# Fitting a nanobody to an aminoglycoside phosphotransferase

How does a binder grip a surface where acidic side chains lie among arginines, aromatic rings and exposed loop backbone? A charge that attracts one neighbor may repel the next, and burying any polar group costs it its water. This site, on an aminoglycoside phosphotransferase from Pseudomonadota, poses that problem for a nanobody. The structures and outcomes here, however believable, are computed rather than measured.

Target: MAEWPRGWWPIENLDHRRAFREELEAEVGAGHLLKGMALDAIARRDGSDDYLFAAEDGRVAEVRLTFGNHPERPPWPEAVLYESLEAWRRSRRGDMQN

Starting nanobody: QVQLQESGGGLVQAGGSLRLSCAASGTISNIKAMGWYRQAPGKEREFVAAILRNGRTLYADSVKGRFTISRDNAKNTVYLQMNSLKPEDTAVYYCAVSRTGGFYRGDLAYWGQGTQVTVSS

Predicted complex (target, then binder):
Amino acid sequence: MAEWPRGWWPIENLDHRRAFREELEAEVGAGHLLKGMALDAIARRDGSDDYLFAAEDGRVAEVRLTFGNHPERPPWPEAVLYESLEAWRRSRRGDMQN
Amino acid sequence: QVQLQESGGGLVQAGGSLRLSCAASGTISNIKAMGWYRQAPGKEREFVAAILRNGRTLYADSVKGRFTISRDNAKNTVYLQMNSLKPEDTAVYYCAVSRTGGFYRGDLAYWGQGTQVTVSS
Repeated sequence: MAEWPRGWWPIENLDHRRAFREELEAEVGAGHLLKGMALDAIARRDGSDDYLFAAEDGRVAEVRLTFGNHPERPPWPEAVLYESLEAWRRSRRGDMQN
Repeated sequence: QVQLQESGGGLVQAGGSLRLSCAASGTISNIKAMGWYRQAPGKEREFVAAILRNGRTLYADSVKGRFTISRDNAKNTVYLQMNSLKPEDTAVYYCAVSRTGGFYRGDLAYWGQGTQVTVSS
């Protein structure tokens, strides 16, 4: 059972996951906090450019993509790295209400 | 305001091909993705294909391998090449544009008026 914060939806279509992973890879330039991390798109915030990416080591990154299809100058794409999916969910506790 | 003009629809026999076009005009500076939905009678609109600002393409599973989306950025026009058409592809095809980099229903800001595609057996 995964409870998503309000407005967040999983990305289940593999073609969609690949497209957003590739865009992230295109945007992450030298000096960016995500540089060198293998990340996969796992969720999106409806109506926004906010995406959640997961690493194999369990960390997740919330990223606002620019969709510029080129390396960005840090700190863009703006990103926050969390220790785990659970840590990210805790940061969103106000959005997980019933 | 953004205006979308679809063209290229029509009647075709199963196995045939059609090419749809959608030209965007007006205040187009905030368009980040363009693509197509379709609606068969009595059904909800469903996603068909999208081309993102970065040139990457998305397809519904039901059309992947048969349909190809492309874009002419100079003309703000997208094309949908539809090959190996089936009666199940019969629908009104709507062009849409997104205000975000994605092409999910909540991202879409403007819709065209639609063009009918009819595939006979």

Numbering runs sequentially along each chain, with no antibody scheme. Residues are the binder's unless marked as the target's. Each trial makes one mutation in the parent, the best design so far, and is compared with it.

## Trial 1: G101R

Problem: What happens when CDR3's Gly101 becomes a long, positive arginine?

Solution: The design ranks lower. Arg101 keeps glycine's backbone hydrogen bond to target Asp49, adds a salt bridge there and packs against target Phe67. However, Lys32 loses its own bridge to that aspartate, and Tyr104 its hydrogen bond to target His16. Arginine seems to take over an existing pairing while disturbing its surroundings.

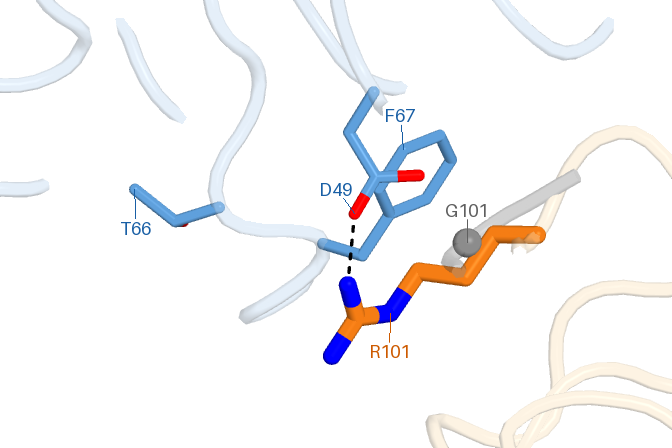
G101R near target Asp49 and Phe67, with the old side chain gray, the new one orange and target residues blue. Dashes in these pictures mark polar contacts in a single prediction; only those that persist from model to model count as bonds in the text.

## Trial 2: L58D

Problem: How does a short, acidic aspartate compare with Leu58 in CDR2?

Solution: It is predicted to be severely damaging. Leucine rests against target His16, whereas the variant cannot be placed reliably. A charge probably makes a poor substitute for that nonpolar contact.

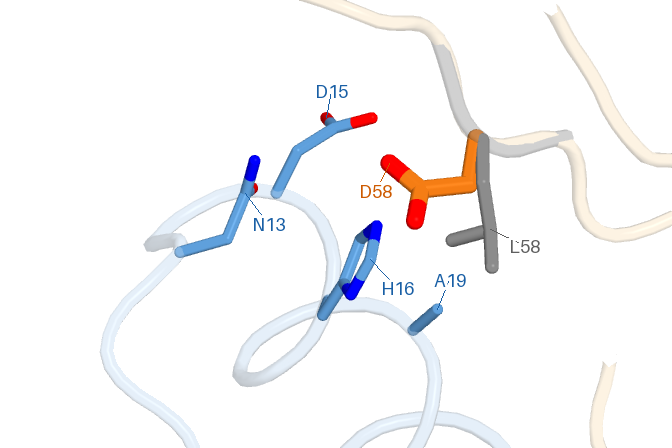
L58D on the parent's pose, near target Asp15, His16 and Ala19.

## Trial 3: T100N

Problem: What follows from exchanging Thr100 in CDR3 for asparagine?

Solution: The modelled interface improves, and this becomes the parent. Threonine lies against target Gly47 and Ser48; asparagine keeps the serine contact and hydrogen-bonds to the glycine's backbone. Asp107 gives up its own bond to that backbone and withdraws from target Asp46, while Leu52 meets target Phe67. Both the amide's reach and reduced repulsion may contribute.

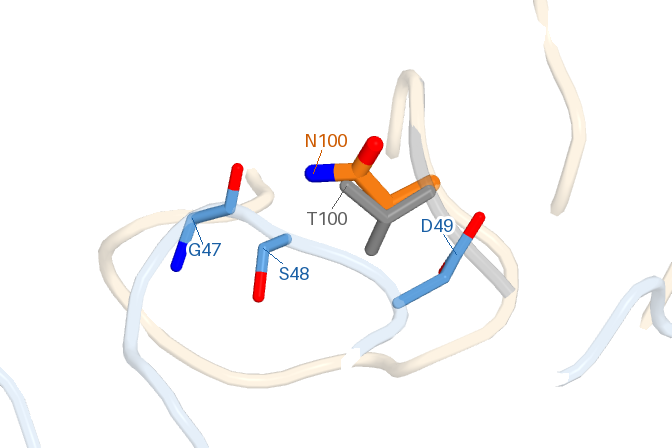
T100N beside target Gly47, Ser48 and Asp49.

## Trial 4: D107E

Problem: What does lengthening CDR3's Asp107 to glutamate do?

Solution: The design ranks far lower. Aspartate only grazes target Gly47 and Ser48. Glutamate forms a salt bridge with target Arg44 and bonds to the target's Gly47 backbone, but approaches target Asp46, and Asn100 loses its backbone partner. These costs apparently outweigh the new bridge.

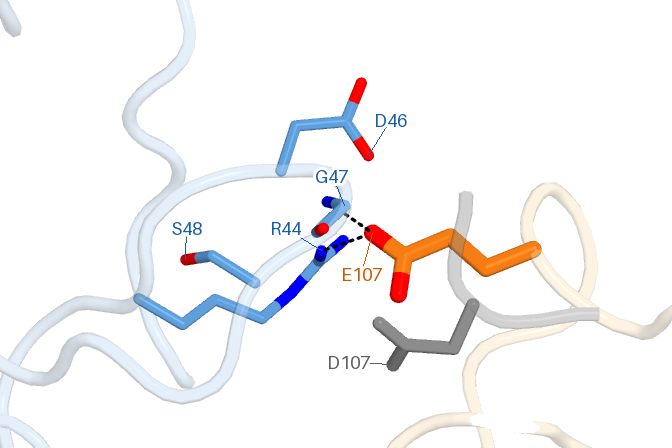
D107E among target Arg44, Asp46 and Gly47.

## Trial 5: L52V

Problem: How does the design fare with valine replacing Leu52 in CDR2?

Solution: It is expected to be a stronger binder and becomes the parent. Both side chains pack against target Phe67, and Asp107 now gains a salt bridge with target Arg44. The smaller residue may let the loops settle differently, though the local contacts do not explain the gain.

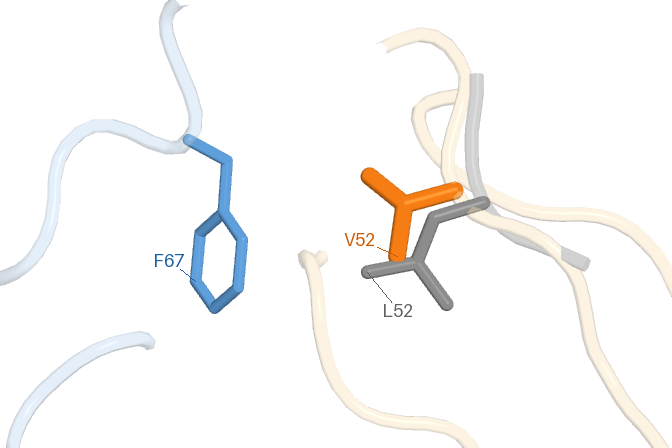
L52V next to target Phe67.

## Trial 6: N54R

Problem: What is the effect of arginine in place of CDR2's Asn54?

Solution: The modelled interface deteriorates sharply. Asparagine hydrogen-bonds to target Glu23 and the backbone of target Phe67 and Gly68. The variant docks differently, with Arg54 pairing with target Glu62 and Asp95. Arginine probably cannot fit the original polar niche.

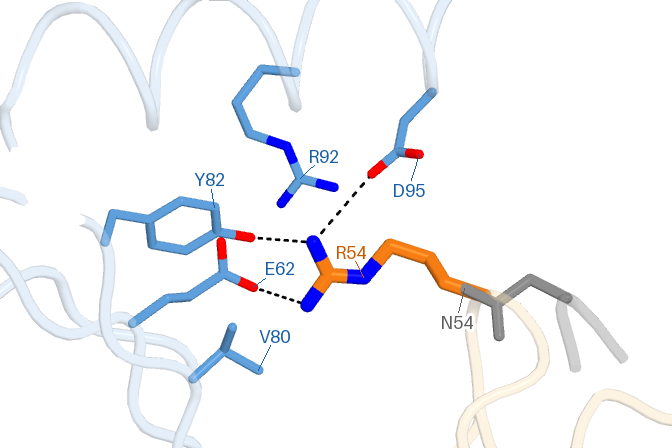
N54R with the parent laid onto the variant's pose, near target Glu62, Tyr82, Arg92 and Asp95.

## Trial 7: D107E

Problem: How does glutamate at 107 behave with Val52 present?

Solution: It again ranks far lower, this time without a dependable pose. The parent's aspartate already reaches target Arg44, despite nearby target Asp46, so extra length may simply misplace the charge.

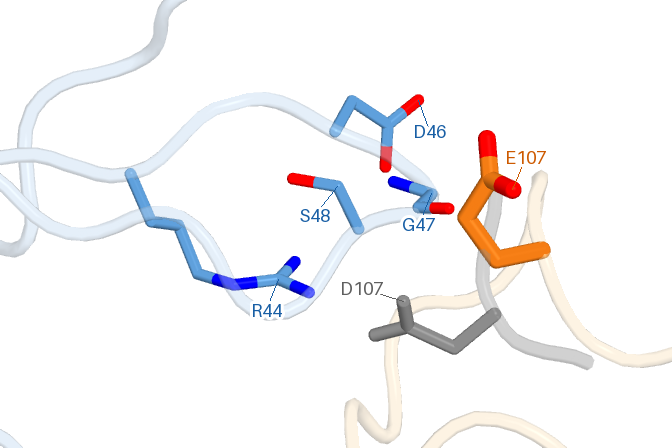
D107E on the parent's pose, near target Arg44 and Asp46.

## Trial 8: L58R

Problem: What does a positive charge do in place of Leu58?

Solution: The mutation is predicted to be highly damaging. Leucine here touches target His16 and Phe20; with arginine, no convincing complex emerges. Both charge signs fare badly, suggesting that nonpolar packing matters.

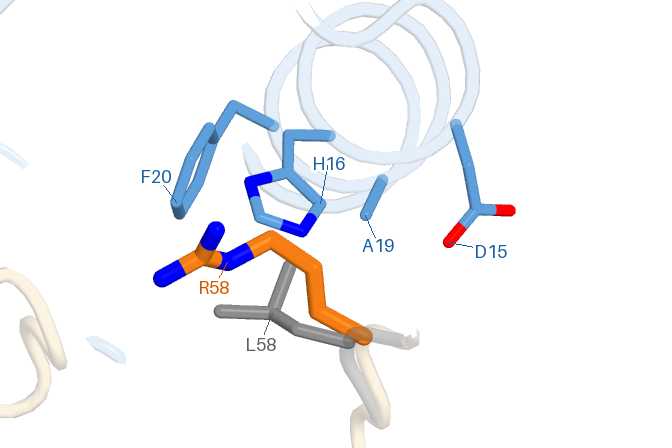
L58R on the parent's pose, near target His16 and Phe20.

## Trial 9: N100D

Problem: What happens when Asn100's amide becomes a carboxylate?

Solution: The design ranks far lower, and its placement is uncertain. Asparagine bonds to the backbone of target Gly47 and lies against target Ser48 and Asp49. Aspartate has the same shape but no side-chain hydrogen bond donor, and is probably repelled by this acidic loop.

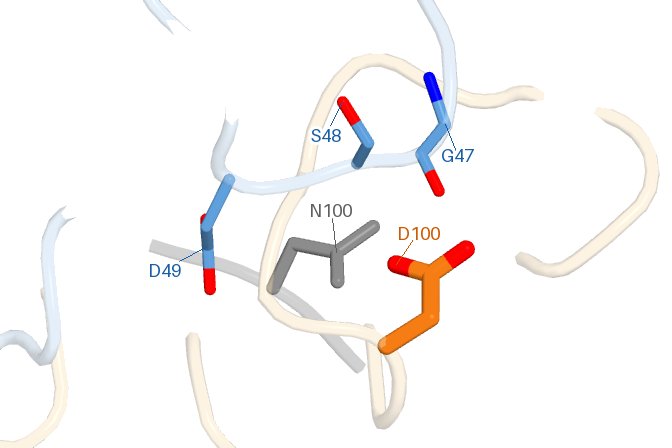
N100D on the parent's pose, near target Gly47, Ser48 and Asp49.

## Trial 10: G106F

Problem: How does phenylalanine compare with Gly106 in CDR3?

Solution: A much weaker binder is expected, with no trustworthy pose. Glycine makes a backbone hydrogen bond to target Asp46. A bulky ring may block that close approach or reshape the loop.

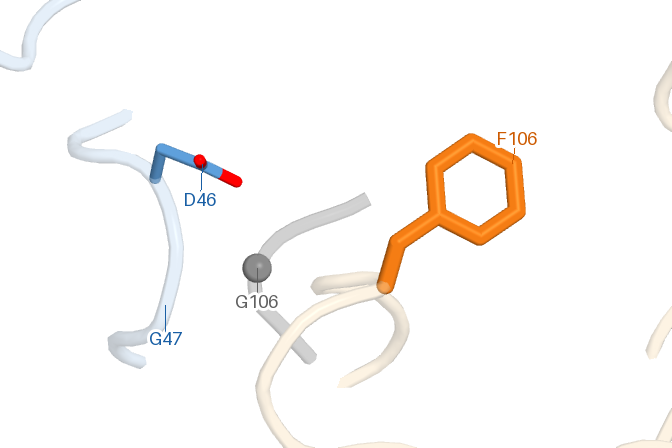
G106F on the parent's pose, near target Asp46 and Gly47.

## Trial 11: G102I

Problem: What results from a branched isoleucine at CDR3's Gly102?

Solution: The design falls far below the parent, without a settled pose. Glycine only brushes target Phe20, Arg44, Asp49 and Tyr51. Such light contact can resemble an empty pocket, but the space or backbone geometry may not admit a side chain.

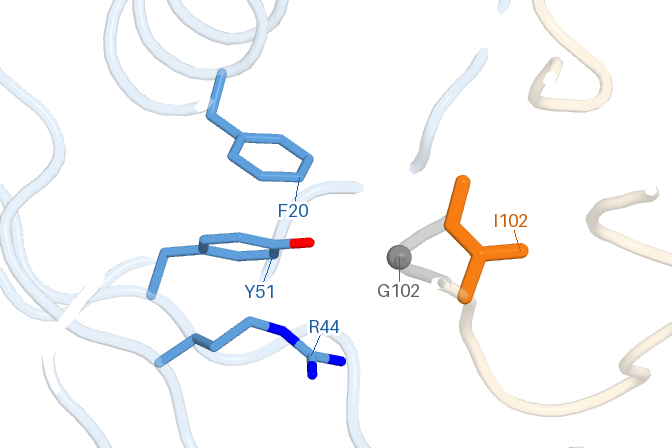
G102I on the parent's pose, near target Phe20, Arg44 and Tyr51.

## Trial 12: R56H

Problem: What changes when histidine replaces Arg56 in CDR2?

Solution: The modelled interface deteriorates greatly. Arginine forms salt bridges with target Glu22 and Glu23. Histidine still packs on the same helix and bonds to the backbone of target Ala19, but those bridges disappear, as does Asp107's to target Arg44. Shorter and mostly neutral, histidine seems unable to satisfy the glutamates.

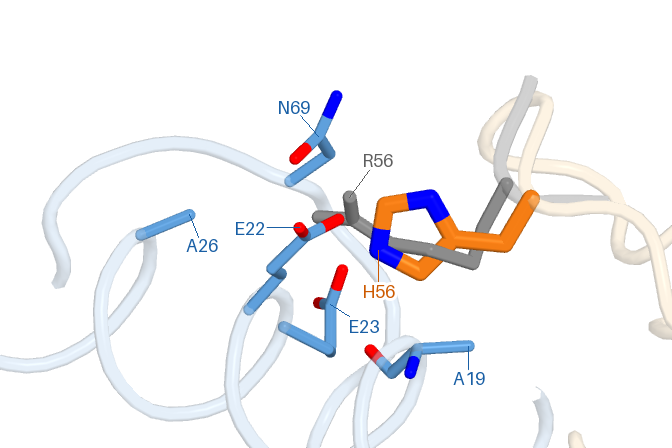
R56H beside target Ala19, Glu22 and Glu23.

## Trial 13: G101A

Problem: What does adding a methyl group to Gly101 do?

Solution: The mutation is predicted to be advantageous and is carried forward. Alanine retains the backbone bond to target Asp49 and adds packing against target Phe67. CDR2 adjusts: Thr57 gains a backbone bond to target Arg18, Tyr59 loses one to target His16, and Leu58 trades target Phe20 for Ala19. Unlike arginine, alanine spares Lys32's salt bridge, which may explain their different outcomes.

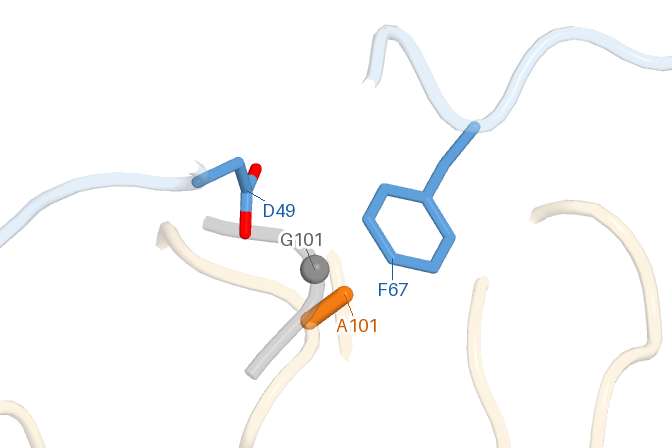
G101A near target Asp49 and Phe67.

## Trial 14: L58Q

Problem: How does neutral, polar glutamine fare in place of Leu58?

Solution: It ranks far lower and gives no reliable complex. Leucine now covers target His16 and Ala19. Since glutamine is uncharged, polarity or shape alone seems enough to upset this contact.

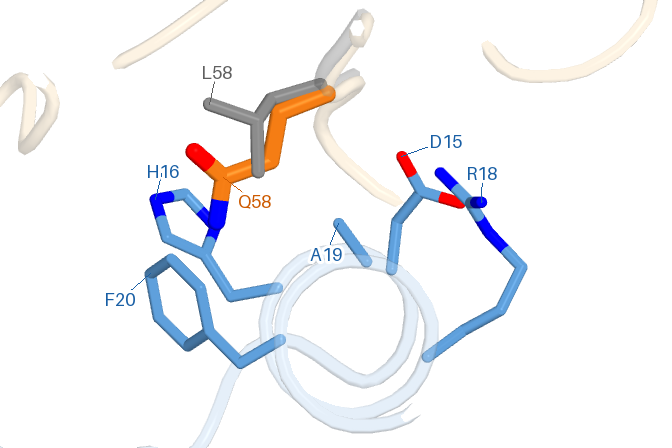
L58Q on the parent's pose, near target His16 and Ala19.

## Trial 15: L58E

Problem: And what of glutamate at position 58?

Solution: It is expected to be a far weaker binder, with an unresolved pose. Like the other replacements, it probably cannot reproduce leucine's nonpolar fit against target His16 and Ala19.

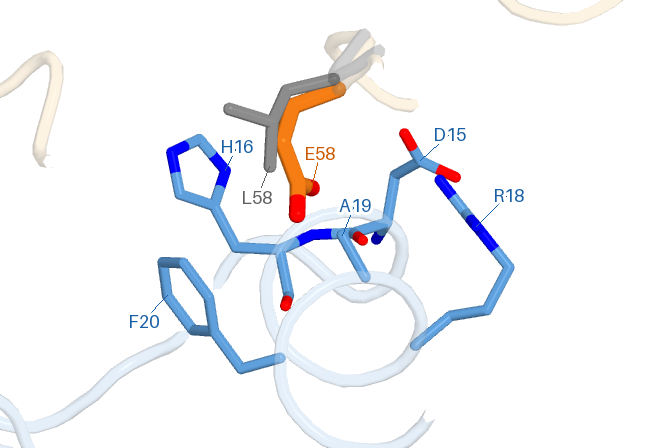
L58E on the parent's pose, near target Asp15, His16 and Ala19.

## Trial 16: N54P

Problem: What follows when Asn54 becomes a rigid proline?

Solution: The change is predicted to be very damaging, leaving the docking in doubt. Proline cannot supply asparagine's hydrogen bonds to target Glu23 and the backbone of target Gly68, and may distort CDR2. Together with arginine's result, this suggests a need for a compact polar group.

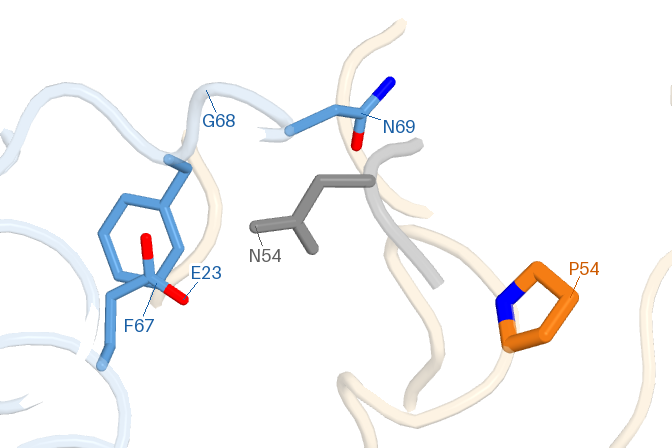
N54P on the parent's pose, near target Glu23, Phe67 and Gly68.

## Trial 17: Y104E

Problem: How does glutamate compare with Tyr104 in CDR3?

Solution: The modelled interface deteriorates badly. Tyrosine packs against target His16 and Arg44; glutamate offers only a salt bridge to the arginine. Gly102 also loses its backbone bond to target His16, and framework Asp61 its hold on target Asn13. The ring's broad surface appears more valuable than the charge pair.

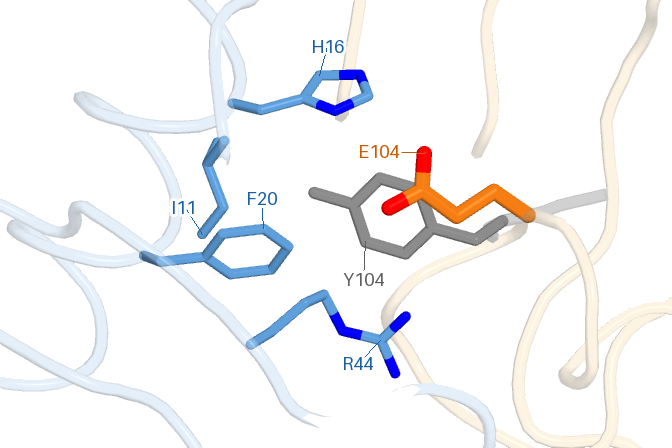
Y104E among target His16, Phe20 and Arg44.

## Trial 18: G102A

Problem: What does a single methyl group do at Gly102?

Solution: The design ranks far lower, with no credible placement. Glycine makes a backbone hydrogen bond to target His16 in this parent. Alanine and isoleucine both fare poorly, suggesting a tight fit or a turn that needs glycine.

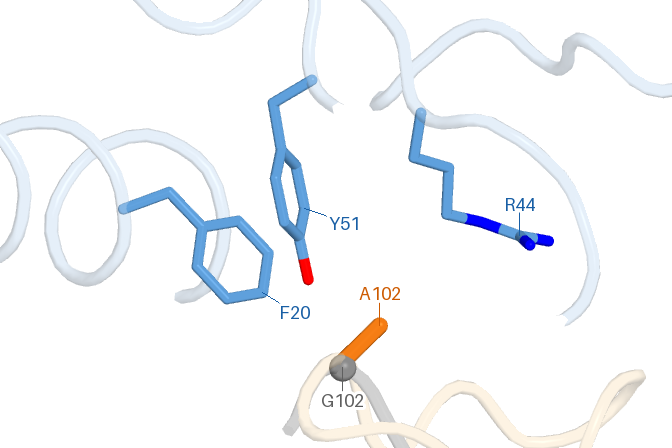
G102A on the parent's pose, near target Phe20, Arg44 and Tyr51.

## Trial 19: D107V

Problem: What happens when nonpolar valine replaces Asp107?

Solution: A much weaker binder is predicted, and its pose is uncertain. Valine would remove the repulsion from target Asp46, but also the side-chain hydrogen bond to target Gly47's backbone. Given glutamate's results, both length and polarity probably matter.

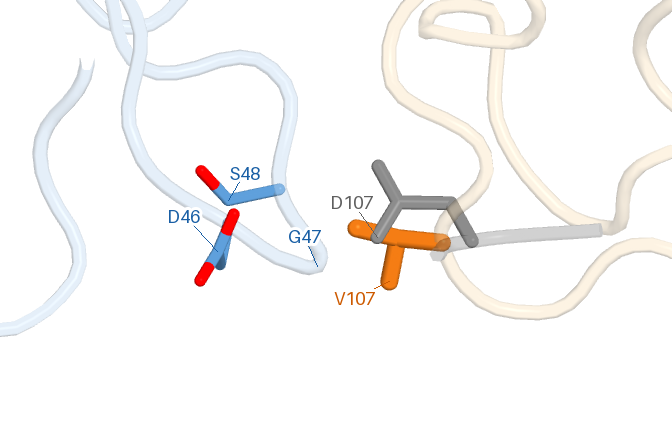
D107V on the parent's pose, near target Asp46 and Gly47.

## The resulting design

The best design comes from trial 13 and combines T100N, L52V and G101A. It ranks far higher than the start, and its interface is predicted with confidence.

Final nanobody: QVQLQESGGGLVQAGGSLRLSCAASGTISNIKAMGWYRQAPGKEREFVAAIVRNGRTLYADSVKGRFTISRDNAKNTVYLQMNSLKPEDTAVYYCAVSRNAGFYRGDLAYWGQGTQVTVSS

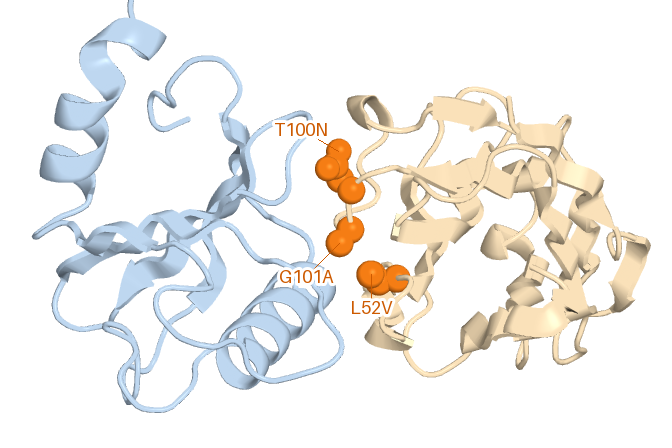
The whole final complex, with the target pale blue, the binder pale orange and side chains that differ from the start as orange spheres.

## What this target wants

Against the target's helix, the predictions favor nonpolar Leu58 on His16 and Ala19, long, positive Arg56 at Glu22 and Glu23, and compact, polar Asn54 linking Glu23 to the Gly68 backbone. Aromatic Tyr104 spans target His16 and Arg44, and small nonpolar Val52 and Ala101 meet target Phe67.

At the target's acidic loop, they favor neutral Asn100, although it keeps only its packing on target Ser48 in the final model, and short Asp107 beside the target's Gly47 backbone. Lys32 pairs with target Asp49 and framework Lys64 with target Asp15, though neither lysine is tested by mutation.

The predictions argue against polar or charged residues at 58, negative charge at 100, and replacing Gly102 or Gly106 with anything bulkier. They also discourage adding salt bridges at the expense of existing contacts: modest changes that preserve packing and backbone bonds fare best.